The binder, an antibody Fv, covered a surface of a Geothrix cytochrome c formed by two helical stretches and their neighboring loops, where hydrophobic side chains lay among charged ones. No structure or outcome described here was measured in a laboratory; all were computed.

Target sequence: MLRIGNAAVLPCLGSIQRALSRLLLPGWVLLAALSAPAQVAEARARTIPELKAFFQQNCTRCHGLDGSAKGPDGRRLGGLDFTKAAHEFRTLSGPASEREIRTMIRTIRKGILFGYSMPAWKDQLSQEDATLMVREILLKAETGRTIEP

Starting design: VH: EVQLQESGPSLVKPSQTLSLTCSVTGDSVFNGKWSWIRKFPGNKLEYMGYIFSLGTTDYHPSLKSRISITRDTSKNQYYLQLNSVTTEDTATYYCARGLLDYWGQGTSVTVSS VL: DIVLTQSPATLSVTPGDSVSLSCRASQSVSKDLHWYQQKSHESPRLLIKYASTLESGIPSRFSGSGSGTDFTLSINSVETEDFGMYFCQQSNSWPRTFGGGTKLEIK

Predicted starting complex, target first:
């Protein structure tokens, strides 16, 4: 059970899913190299509904359906609780809030512990996408409100 | 139930570093805002600073050059380090959560030769 | 820094009296003003948040009012457990600051 070494830096199931995905898709790696750059290179920001769908598909295993980092049984998952962060974030000074936002964007794009604790998403989320995810979705999370398109 | 408890030395000599620990149960120090406040003799309260979810800190301007707030999420603890203390740092030190809705019991620290 | 001035410094009353404690800010703090009680040998306890919102578990004899620079904590029919120190605190601006306190004591 991958939750045993779970202190504050739990292995997120997303980290394991990324690792397994890379191990199980040798031909996909070659195809991704040939075609994936076009999607990552697109300058267009995704829409808010598209980013919410991304969250549903990729983030809920560690952050929960509503961003509360709680599973269906109420058990603490390994990710940051965005509902608590959003509520208390409003009490930061302007400079402190901007530092936190920059760190949040960087964490989403570059991951933690080489993707073990939090996967890197830079190949799928541009700087602009991650900024919208943070400002319009994660920092607006509320307990009991499923993040959905 | 959220509980916070301060621990550390009760006596520190001038010019030394004051190091305090806040142990938290019922909530994770990984999430939210975790603060240090002190109360001087004469009942004056000072908000010293905090550490927030992704490690962002903010410190009282008068302390900024000598204060550090850190945490260890595996132990569910966060820490105050105050360098180069003087007798003016004699106070009761409190840790407190978020919107200051939960406080520790406080720990009295005297800075004296 | 925003200075919070509390008055009176000491308020001597008999149980059953109704009282008002004042907190005045040196500049507007909107409604970002909170009230705490601290009894001897205890930690501060949040009573009122955002000027007028009663914290869960606090008796309804406590109420708060005000906005901008002038704020009041009211206690309707003071009980013996209410004696102690009362502090206001602003969260509008950094650094956060506390008032000097009002001591509520038995007459």
């Amino acid at each position: 059970m991958l939750r045993i070494g779970n202190a504050a830096v739990l292995p997120c199931l997303g980290s394991i899913q990324r690792a397994l995905s890379r191990l199980l898709l040798p031909g996909w790696v070659l195809l991704a190299a040939l075609s994936a750059p076009a999607q990552v290179a697109e300058a267009r920001a995704r829409t808010i509904p598209e980013l919410k769908a991304f969250f549903q598909q990729n983030c809920t295993r560690c952050h929960g359906l509503d961003g509360s980092a709680k599973g269906p049984d109420g058990r603490r998952l390994g990710g940051l609780d965005f509902t608590k962060a959003a509520h208390e974030f409003r009490t930061l000074s302007g400079p402190a809030s901007e530092r936190e936002i920059r760190t949040m964007i960087r964490t989403i794009r570059k991951g933690i512990l080489f993707g073990y604790s939090m996967p890197a998403w830079k190949d799928q989320l541009s700087q602009e996408d991650a900024t919208l995810m943070v400002r319009e979705i994660l920092l607006k999370a509320e307990t009991g409100r499923t993040i959905e398109p | 139930e959220v509980q916070l408890q301060e621990s550390g030395p009760s006596l520190v000599k001038p010019s030394q570093t004051l190091s305090l620990t806040c142990s938290v149960t019922g909530d994770s120090v990984f999430n939210g805002k975790w603060s240090w406040i002190r109360k001087f003799p004469g009942n004056k309260l000072e908000y010293m600073g905090y550490i927030f979810s992704l490690g962002t800190t903010d410190y009282h301007p008068s302390l900024k050059s000598r204060i550090s707030i850190t945490r260890d999420t595996s132990k569910n603890q966060y820490y105050l380090q105050l360098n180069s203390v003087t007798t003016e740092d004699t106070a009761t030190y409190y840790c407190a959560r978020g919107l200051l809705d939960y406080w520790g019991q406080g720990t009295s620290v005297t800075v004296s030769s | 820094d925003i200075v919070l001035t509390q008055s009176p410094a000491t308020l001597s009353v008999t149980p059953g009296d109704s009282v008002s404690l004042s907190c005045r800010a040196s500049q507007s703090v909107s409604k970002d003003l909170h009230w705490y009680q601290q009894k001897s040998h205890e930690s501060p306890r949040l009573l009122i948040k955002y000027a007028s919102t009663l914290e869960s578990g606090i008796p309804s004899r406590f109420s708060g009012s005000g906005s901008g620079t002038d704020f009041t904590l009211s206690i309707n029919s003071v009980e013996t457990e209410d004696f102690g120190m009362y502090f206001c605190q602003q969260s509008n601006s950094w650094p956060r600051t506390f008032g000097g306190g009002t001591k509520l004591e038995i007459k």

Numbering is sequential along each chain and follows no antibody scheme. Binder residues are marked heavy or light, and all others belong to the target. At the start, heavy CDR-H1 lay against Leu80, Asp81 and Lys84 and reached Glu88 and Thr91, while CDR-H2 extended from Leu80 across Phe89 and Leu92 to the helix carrying Glu100. CDR-H3 sat near Lys84 and His87, and light CDR-L3 met Thr91 and Ser93. Each candidate was built on, and compared with, the best design so far, called the reference.

## Candidate 1

Modeling suggested that heavy Asp27His with heavy Leu54Ile greatly loosened binding relative to the starting design. Heavy Asp27 had formed a salt bridge with Lys84, and heavy Leu54 had rested against Leu80, Glu100, Thr103 and Met104. The candidate could not be placed reliably on the target. Either the lost negative charge or the altered branching of isoleucine may have been responsible.

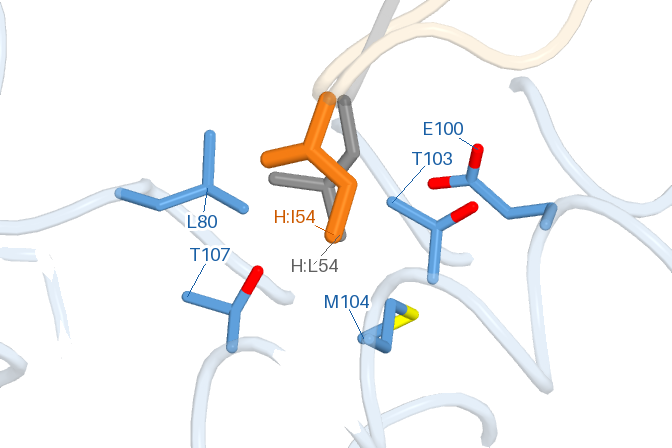
Heavy Leu54Ile near Leu80, Glu100, Thr103 and Met104, with the old side chain gray, the new one orange and target residues blue. Dashes in these pictures mark polar contacts in a single prediction; the text follows the consensus of the predictions, so the two can differ.

## Candidate 2

Heavy Asn31Ala with heavy Thr56Ser left the predicted hold on the target much looser. Heavy Asn31 had hydrogen-bonded to the Asp81 backbone, which an alanine side chain cannot do. Heavy Thr56 had hydrogen-bonded to Glu100 and lain against Ala96 and Arg99; serine retains the hydroxyl but lacks the methyl group. No dependable complex emerged, and the two effects could not be separated.

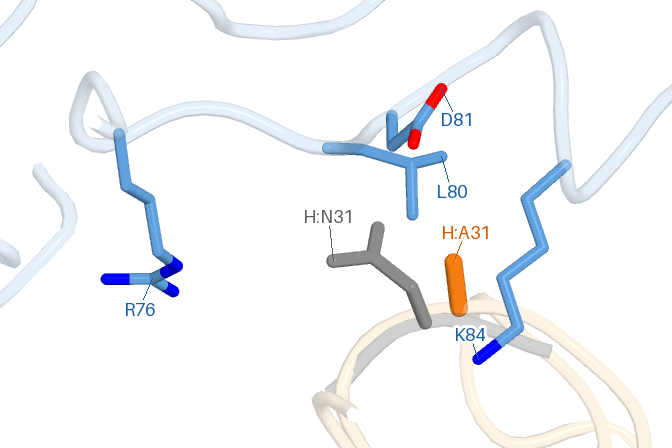
Heavy Asn31Ala with Arg76, Leu80, Asp81 and Lys84.

## Candidate 3

For heavy Ser53Val with heavy Gly55Pro, the computed result was a large loss in binding. Heavy Ser53 had contacted Leu80, while heavy Gly55 only grazed Glu100. The binding orientation became uncertain. Valine may have crowded the site, or proline may have forbidden a backbone conformation that glycine allowed in CDR-H2.

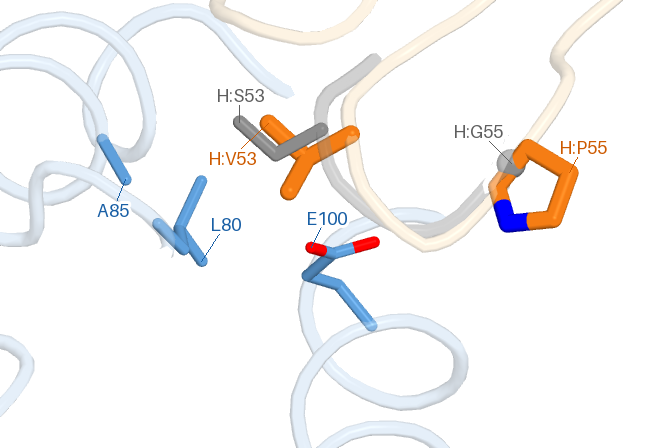
Heavy Ser53Val and heavy Gly55Pro with Leu80, Ala85 and Glu100.

## Candidate 4

The sequence containing heavy Gly98His and light Trp94Thr was predicted to bind far more loosely. Heavy Gly98 had been in marginal contact with Glu88, and light Trp94 had lain against Ser93. The prediction settled on no clear arrangement. Adding a ring where there had been no side chain, or removing the broad tryptophan surface, could each have spoiled the fit.

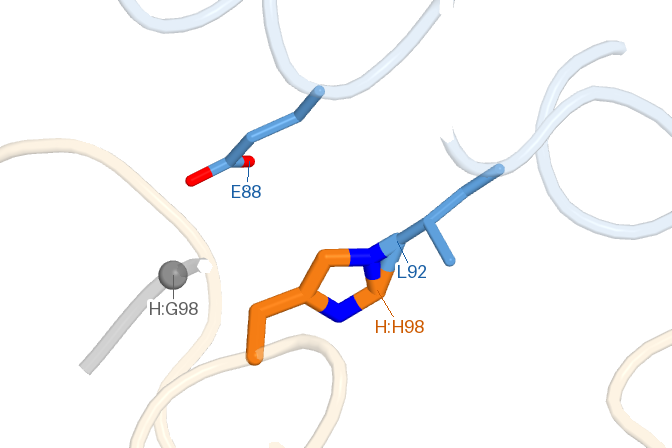
Heavy Gly98His with Glu88 and Leu92.

## Candidate 5

Grafting light Lys31Ser onto the reference left its modeled grip about the same. Neither side chain at this CDR-L1 position made a persistent contact with the target, which probably explains why removing the charge mattered so little. The replacement was not retained.

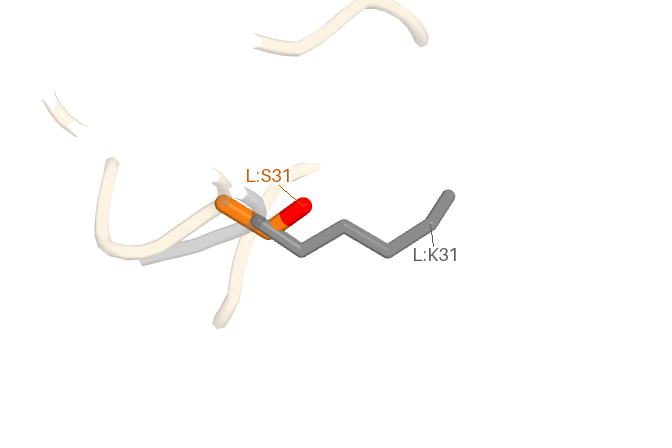
Light Lys31Ser, with no target residue close enough to be drawn.

## Candidate 6

With heavy Arg97His, predicted binding rose. The arginine, in CDR-H3, had placed a positive charge close to that of Lys84, whereas histidine lay against Lys84 and hydrogen-bonded to it. Being shorter and mostly neutral, histidine probably turned a repulsion into a favorable contact. Nearby, heavy Asp27 gained a salt bridge with Arg76, and heavy Asn31 lost its contacts with Lys84. This candidate became the reference.

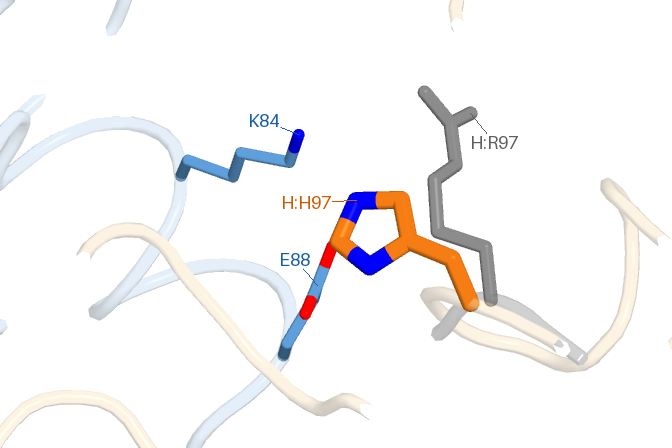
Heavy Arg97His with Lys84 and Glu88.

## Candidate 7

Modeling indicated that heavy Leu54Asn weakened binding severely. The leucine had lain against Glu100, Thr103 and Met104, with its backbone hydrogen-bonded to Glu100. With asparagine, no trustworthy complex was obtained. This single replacement suggested that the patch needs a nonpolar side chain, since an amide of similar size would be costly to bury against methionine.

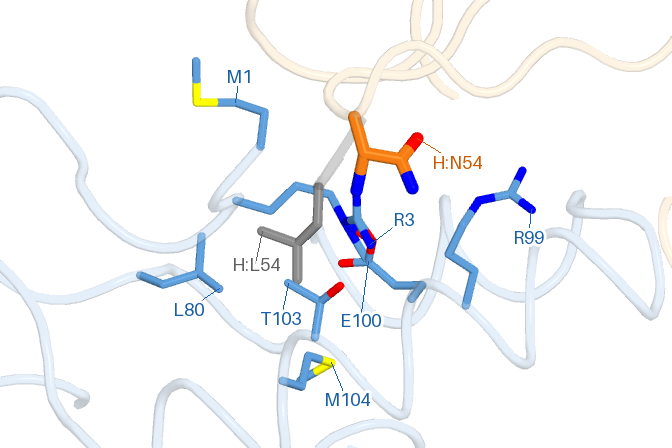
Heavy Leu54Asn with Leu80, Glu100, Thr103 and Met104.

## Candidate 8

Heavy Tyr50Trp left the computed hold on the target far looser. The tyrosine, at the start of CDR-H2, had contacted Leu92, and tryptophan kept that contact while also reaching Ala96. The contacts therefore did not explain the loss, although the larger ring may have strained neighboring binder residues.

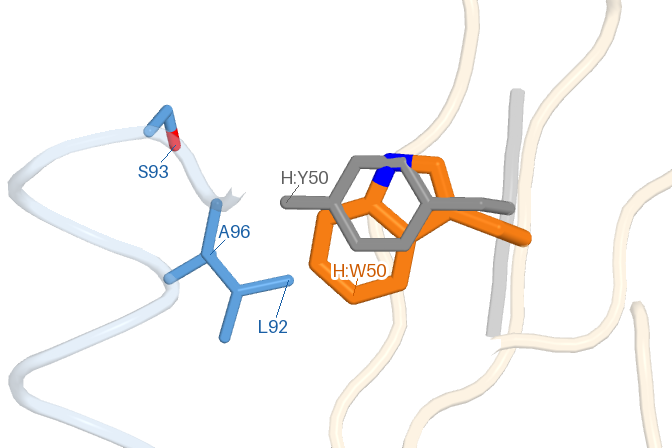
Heavy Tyr50Trp with Leu92, Ser93 and Ala96.

## Candidate 9

For heavy Asn31Gln with light Asp32Tyr, the prediction was a large loss relative to the reference. Glutamine preserved the hydrogen bond to the Asp81 backbone but leaned on Leu80 instead of Asp81. Neither residue at light position 32 contacted the target consistently. The salt bridge from heavy Asp27 to Arg76 disappeared, as did the packing of heavy His97 against Lys84. These losses may have contributed, but could not be assigned to either replacement.

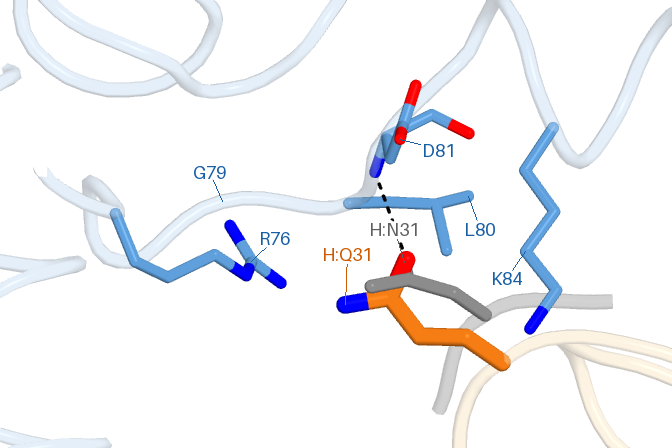
Heavy Asn31Gln with Arg76, Leu80, Asp81 and Lys84.

## Candidate 10

The sequence containing heavy His97Arg and light Arg96Tyr bound more loosely in the prediction. Light Tyr96 kept the hydrogen bond that arginine had made to the Thr91 backbone. Heavy Arg97 again put a positive charge beside Lys84, heavy Asp27 lost Arg76, and heavy Asn31 returned to Leu80 and Lys84. Because this reversed the changes of candidate 6, the restored repulsion was the likelier cause, though the tyrosine was not tested alone.

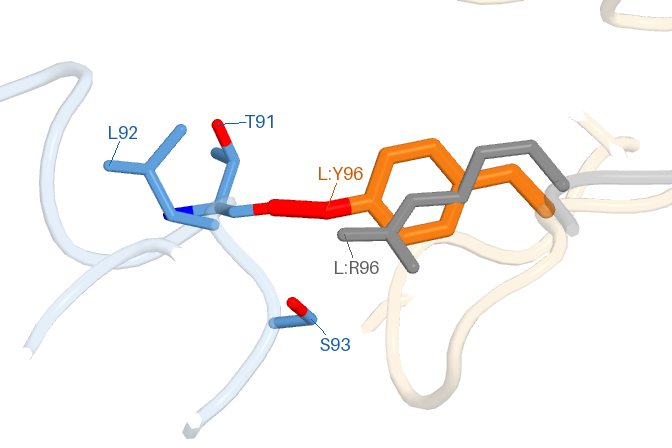
Light Arg96Tyr with Thr91, Leu92 and Ser93.

## Candidate 11

Introducing heavy Phe52Leu and heavy Gly98Phe sharply loosened the predicted grip. Heavy Phe52 had occupied the center of the site, among Ala85, Glu88, Phe89, Leu92 and Glu100, and heavy Gly98 had just brushed Glu88. No reliable placement was found. Leucine may have underfilled the central site, or, as was possible in candidate 4, a ring at heavy position 98 may have lacked room.

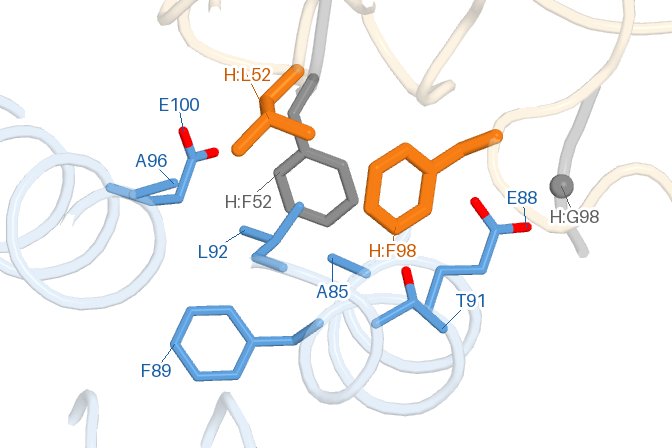
Heavy Phe52Leu and heavy Gly98Phe, overlaid on the earlier design's pose, with Ala85, Glu88, Phe89 and Leu92.

## Candidate 12

With heavy Asn31Lys, modeled binding dropped steeply. The asparagine had lain against Asp81 and hydrogen-bonded to its backbone, whereas the lysine variant gave no well-defined complex. Although Asp81 is acidic, Arg76 and Lys84 also border this position, so a long, positively charged side chain was probably a poor substitute for the neutral amide.

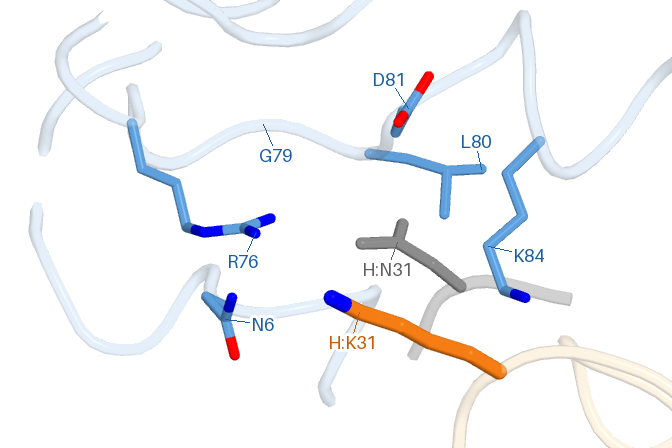
Heavy Asn31Lys with Arg76, Leu80, Asp81 and Lys84.

## Candidate 13

The modeled complex suggested that heavy Ser28Ala with light Arg96Leu tightened binding. Heavy Ser28 had only skimmed Arg76, and light Arg96 had hydrogen-bonded to the Thr91 backbone; neither new residue maintained a target contact. Heavy Leu99 shifted from Thr91 to Glu88, light Trp94 picked up contact with Ser93, and heavy Asp58 lost a salt bridge with Arg99. These changes offered no clear explanation, although shedding a positive charge may have helped against this rather basic surface. Both replacements were carried into the new reference, with their separate contributions unknown.

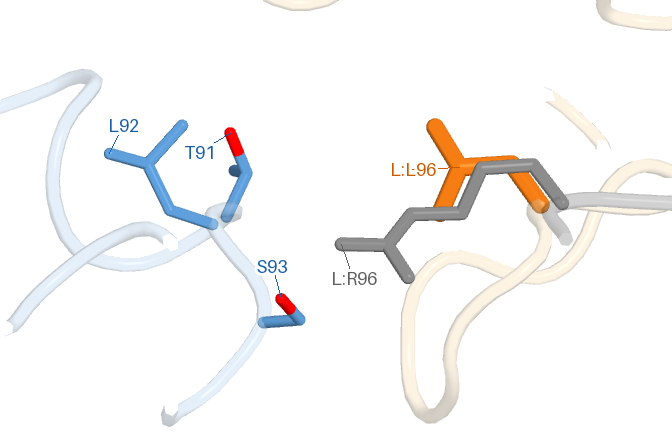
Light Arg96Leu with Thr91, Leu92 and Ser93.

## Candidate 14

Heavy Asn31Gln, now on its own, left the predicted hold looser. Glutamine kept the hydrogen bond to the Asp81 backbone and exchanged packing against Asp81 for contacts with Leu80 and Lys84. However, heavy Ser53 no longer touched Leu80, and heavy His97 no longer packed against Lys84. In this setting, the longer side chain appeared to compete with its neighbors for the same target residues.

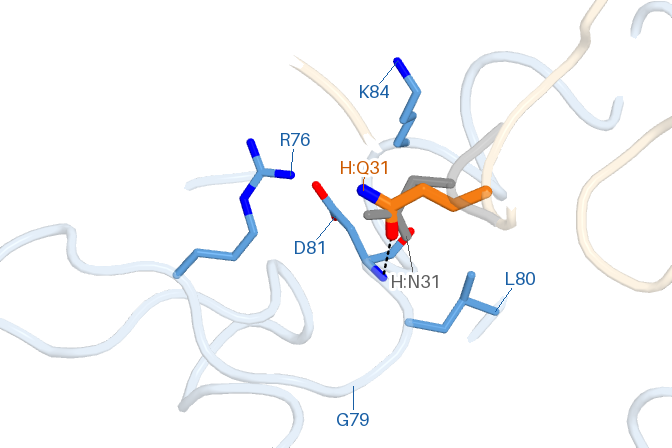
Heavy Asn31Gln with Gly79, Leu80, Asp81 and Lys84.

## Candidate 15

For heavy Lys33Arg with heavy Phe52Leu, the computed result was a large loss in binding. Heavy Lys33 had lain against Glu88, hydrogen-bonded to it through the backbone, and also hydrogen-bonded to Thr91. The candidate had no credible docked arrangement. Arginine conserves the charge but changes the geometry of the tip, while leucine again removed the central aromatic ring. The resemblance to candidate 11 cast suspicion on heavy Phe52Leu without isolating it.

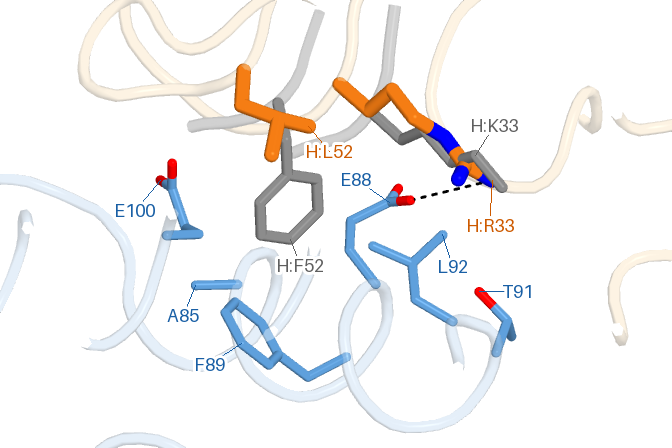
Heavy Lys33Arg and heavy Phe52Leu with Glu88, Phe89, Thr91 and Leu92.

## Candidate 16

The sequence containing heavy Asn31Gln and heavy Ser53Ala was predicted to bind more tightly. Where asparagine had engaged only Asp81, glutamine lay against Arg76, Leu80 and Asp81 and hydrogen-bonded to the backbones of both Gly79 and Asp81. Heavy Ala53 kept the contact with Leu80, while heavy Asp27 lost its salt bridge with Lys84.

This sequence differed from candidate 14 only by heavy Ser53Ala, so alanine made the difference when glutamine was present. Removing the hydroxyl may have suited the nonpolar Leu80 and let glutamine settle along the loop. Alanine was not tested alongside heavy Asn31. The pair was carried forward as the reference.

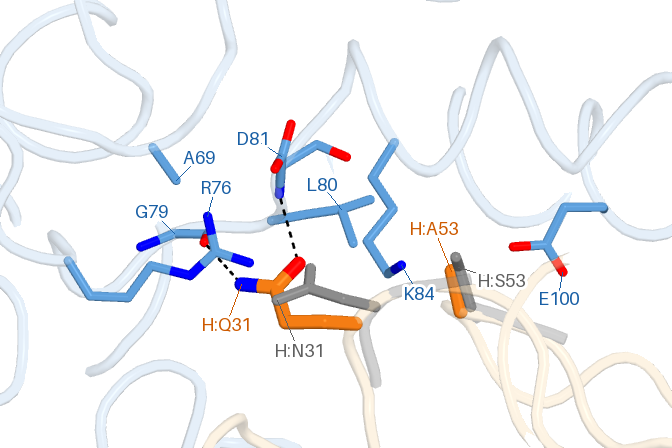
Heavy Asn31Gln and heavy Ser53Ala with Arg76, Gly79, Leu80 and Asp81.

## Candidate 17

Grafting heavy Lys33Phe and heavy Leu99Asp onto the reference greatly loosened its modeled grip. Heavy Lys33 had engaged Glu88 and Thr91, and heavy Leu99 had rested against His87 and Glu88. The position of the binder was left unresolved. One replacement removed a positive charge near Glu88 and the other added a negative one, so either could have made that acidic residue harder to cover.

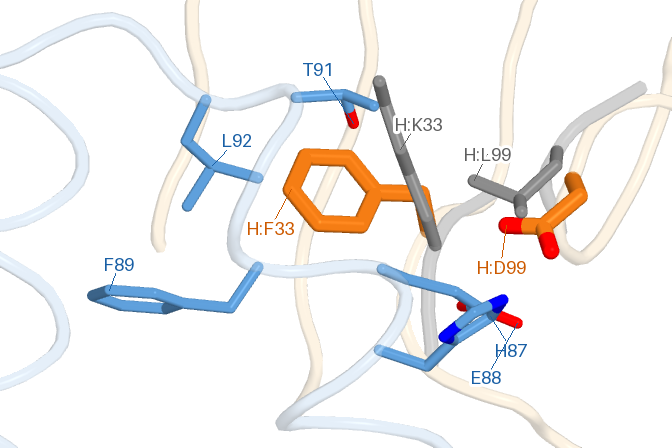
Heavy Lys33Phe and heavy Leu99Asp, overlaid on the earlier design's pose, with His87, Glu88 and Thr91.

## The final design and the target's preferences

Candidate 16 was the best design overall, with a confidently modeled interface and predicted binding far better than at the start. It carried heavy Ser28Ala, Asn31Gln, Ser53Ala and Arg97His, together with light Arg96Leu.

Final design: VH: EVQLQESGPSLVKPSQTLSLTCSVTGDAVFQGKWSWIRKFPGNKLEYMGYIFALGTTDYHPSLKSRISITRDTSKNQYYLQLNSVTTEDTATYYCAHGLLDYWGQGTSVTVSS VL: DIVLTQSPATLSVTPGDSVSLSCRASQSVSKDLHWYQQKSHESPRLLIKYASTLESGIPSRFSGSGSGTDFTLSINSVETEDFGMYFCQQSNSWPLTFGGGTKLEIK

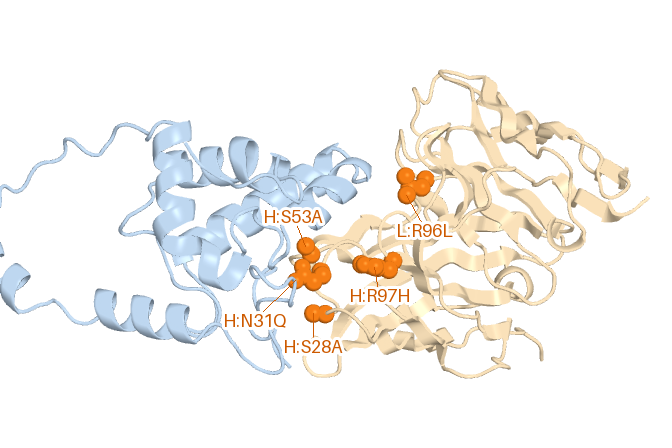
The whole final complex, with the target pale blue, the binder pale orange and the side chains that differ from the start shown as orange spheres.

The predictions favored an interface carried mainly by the heavy chain. At its core, heavy Leu54 supplied a nonpolar side chain to Thr103 and Met104, and heavy Tyr50 covered Leu92. Heavy Phe52 against Phe89, heavy Lys33 and Leu99 around Glu88, and heavy Thr56 at Glu100 also appeared worth keeping, although each was replaced only alongside another residue.

Around the basic Arg76 and Lys84, the predictions favored neutral hydrogen-bonding side chains: histidine at heavy 97 and an amide at heavy 31, with glutamine preferred only when accompanied by the small, nonpolar heavy Ala53. Acidic residues complemented the rim, where heavy Asp27 paired with Arg76 and light Asp32 with Arg90. Light Arg96 and its hydrogen bond were dispensable, at least in combination with heavy Ala28.

The predictions disfavored positive charge at heavy 31 or 97, a polar amide at heavy 54 and tryptophan at heavy 50. On the weaker evidence of paired replacements, they also argued against substituting bulky or rigid residues for heavy Gly55 and Gly98.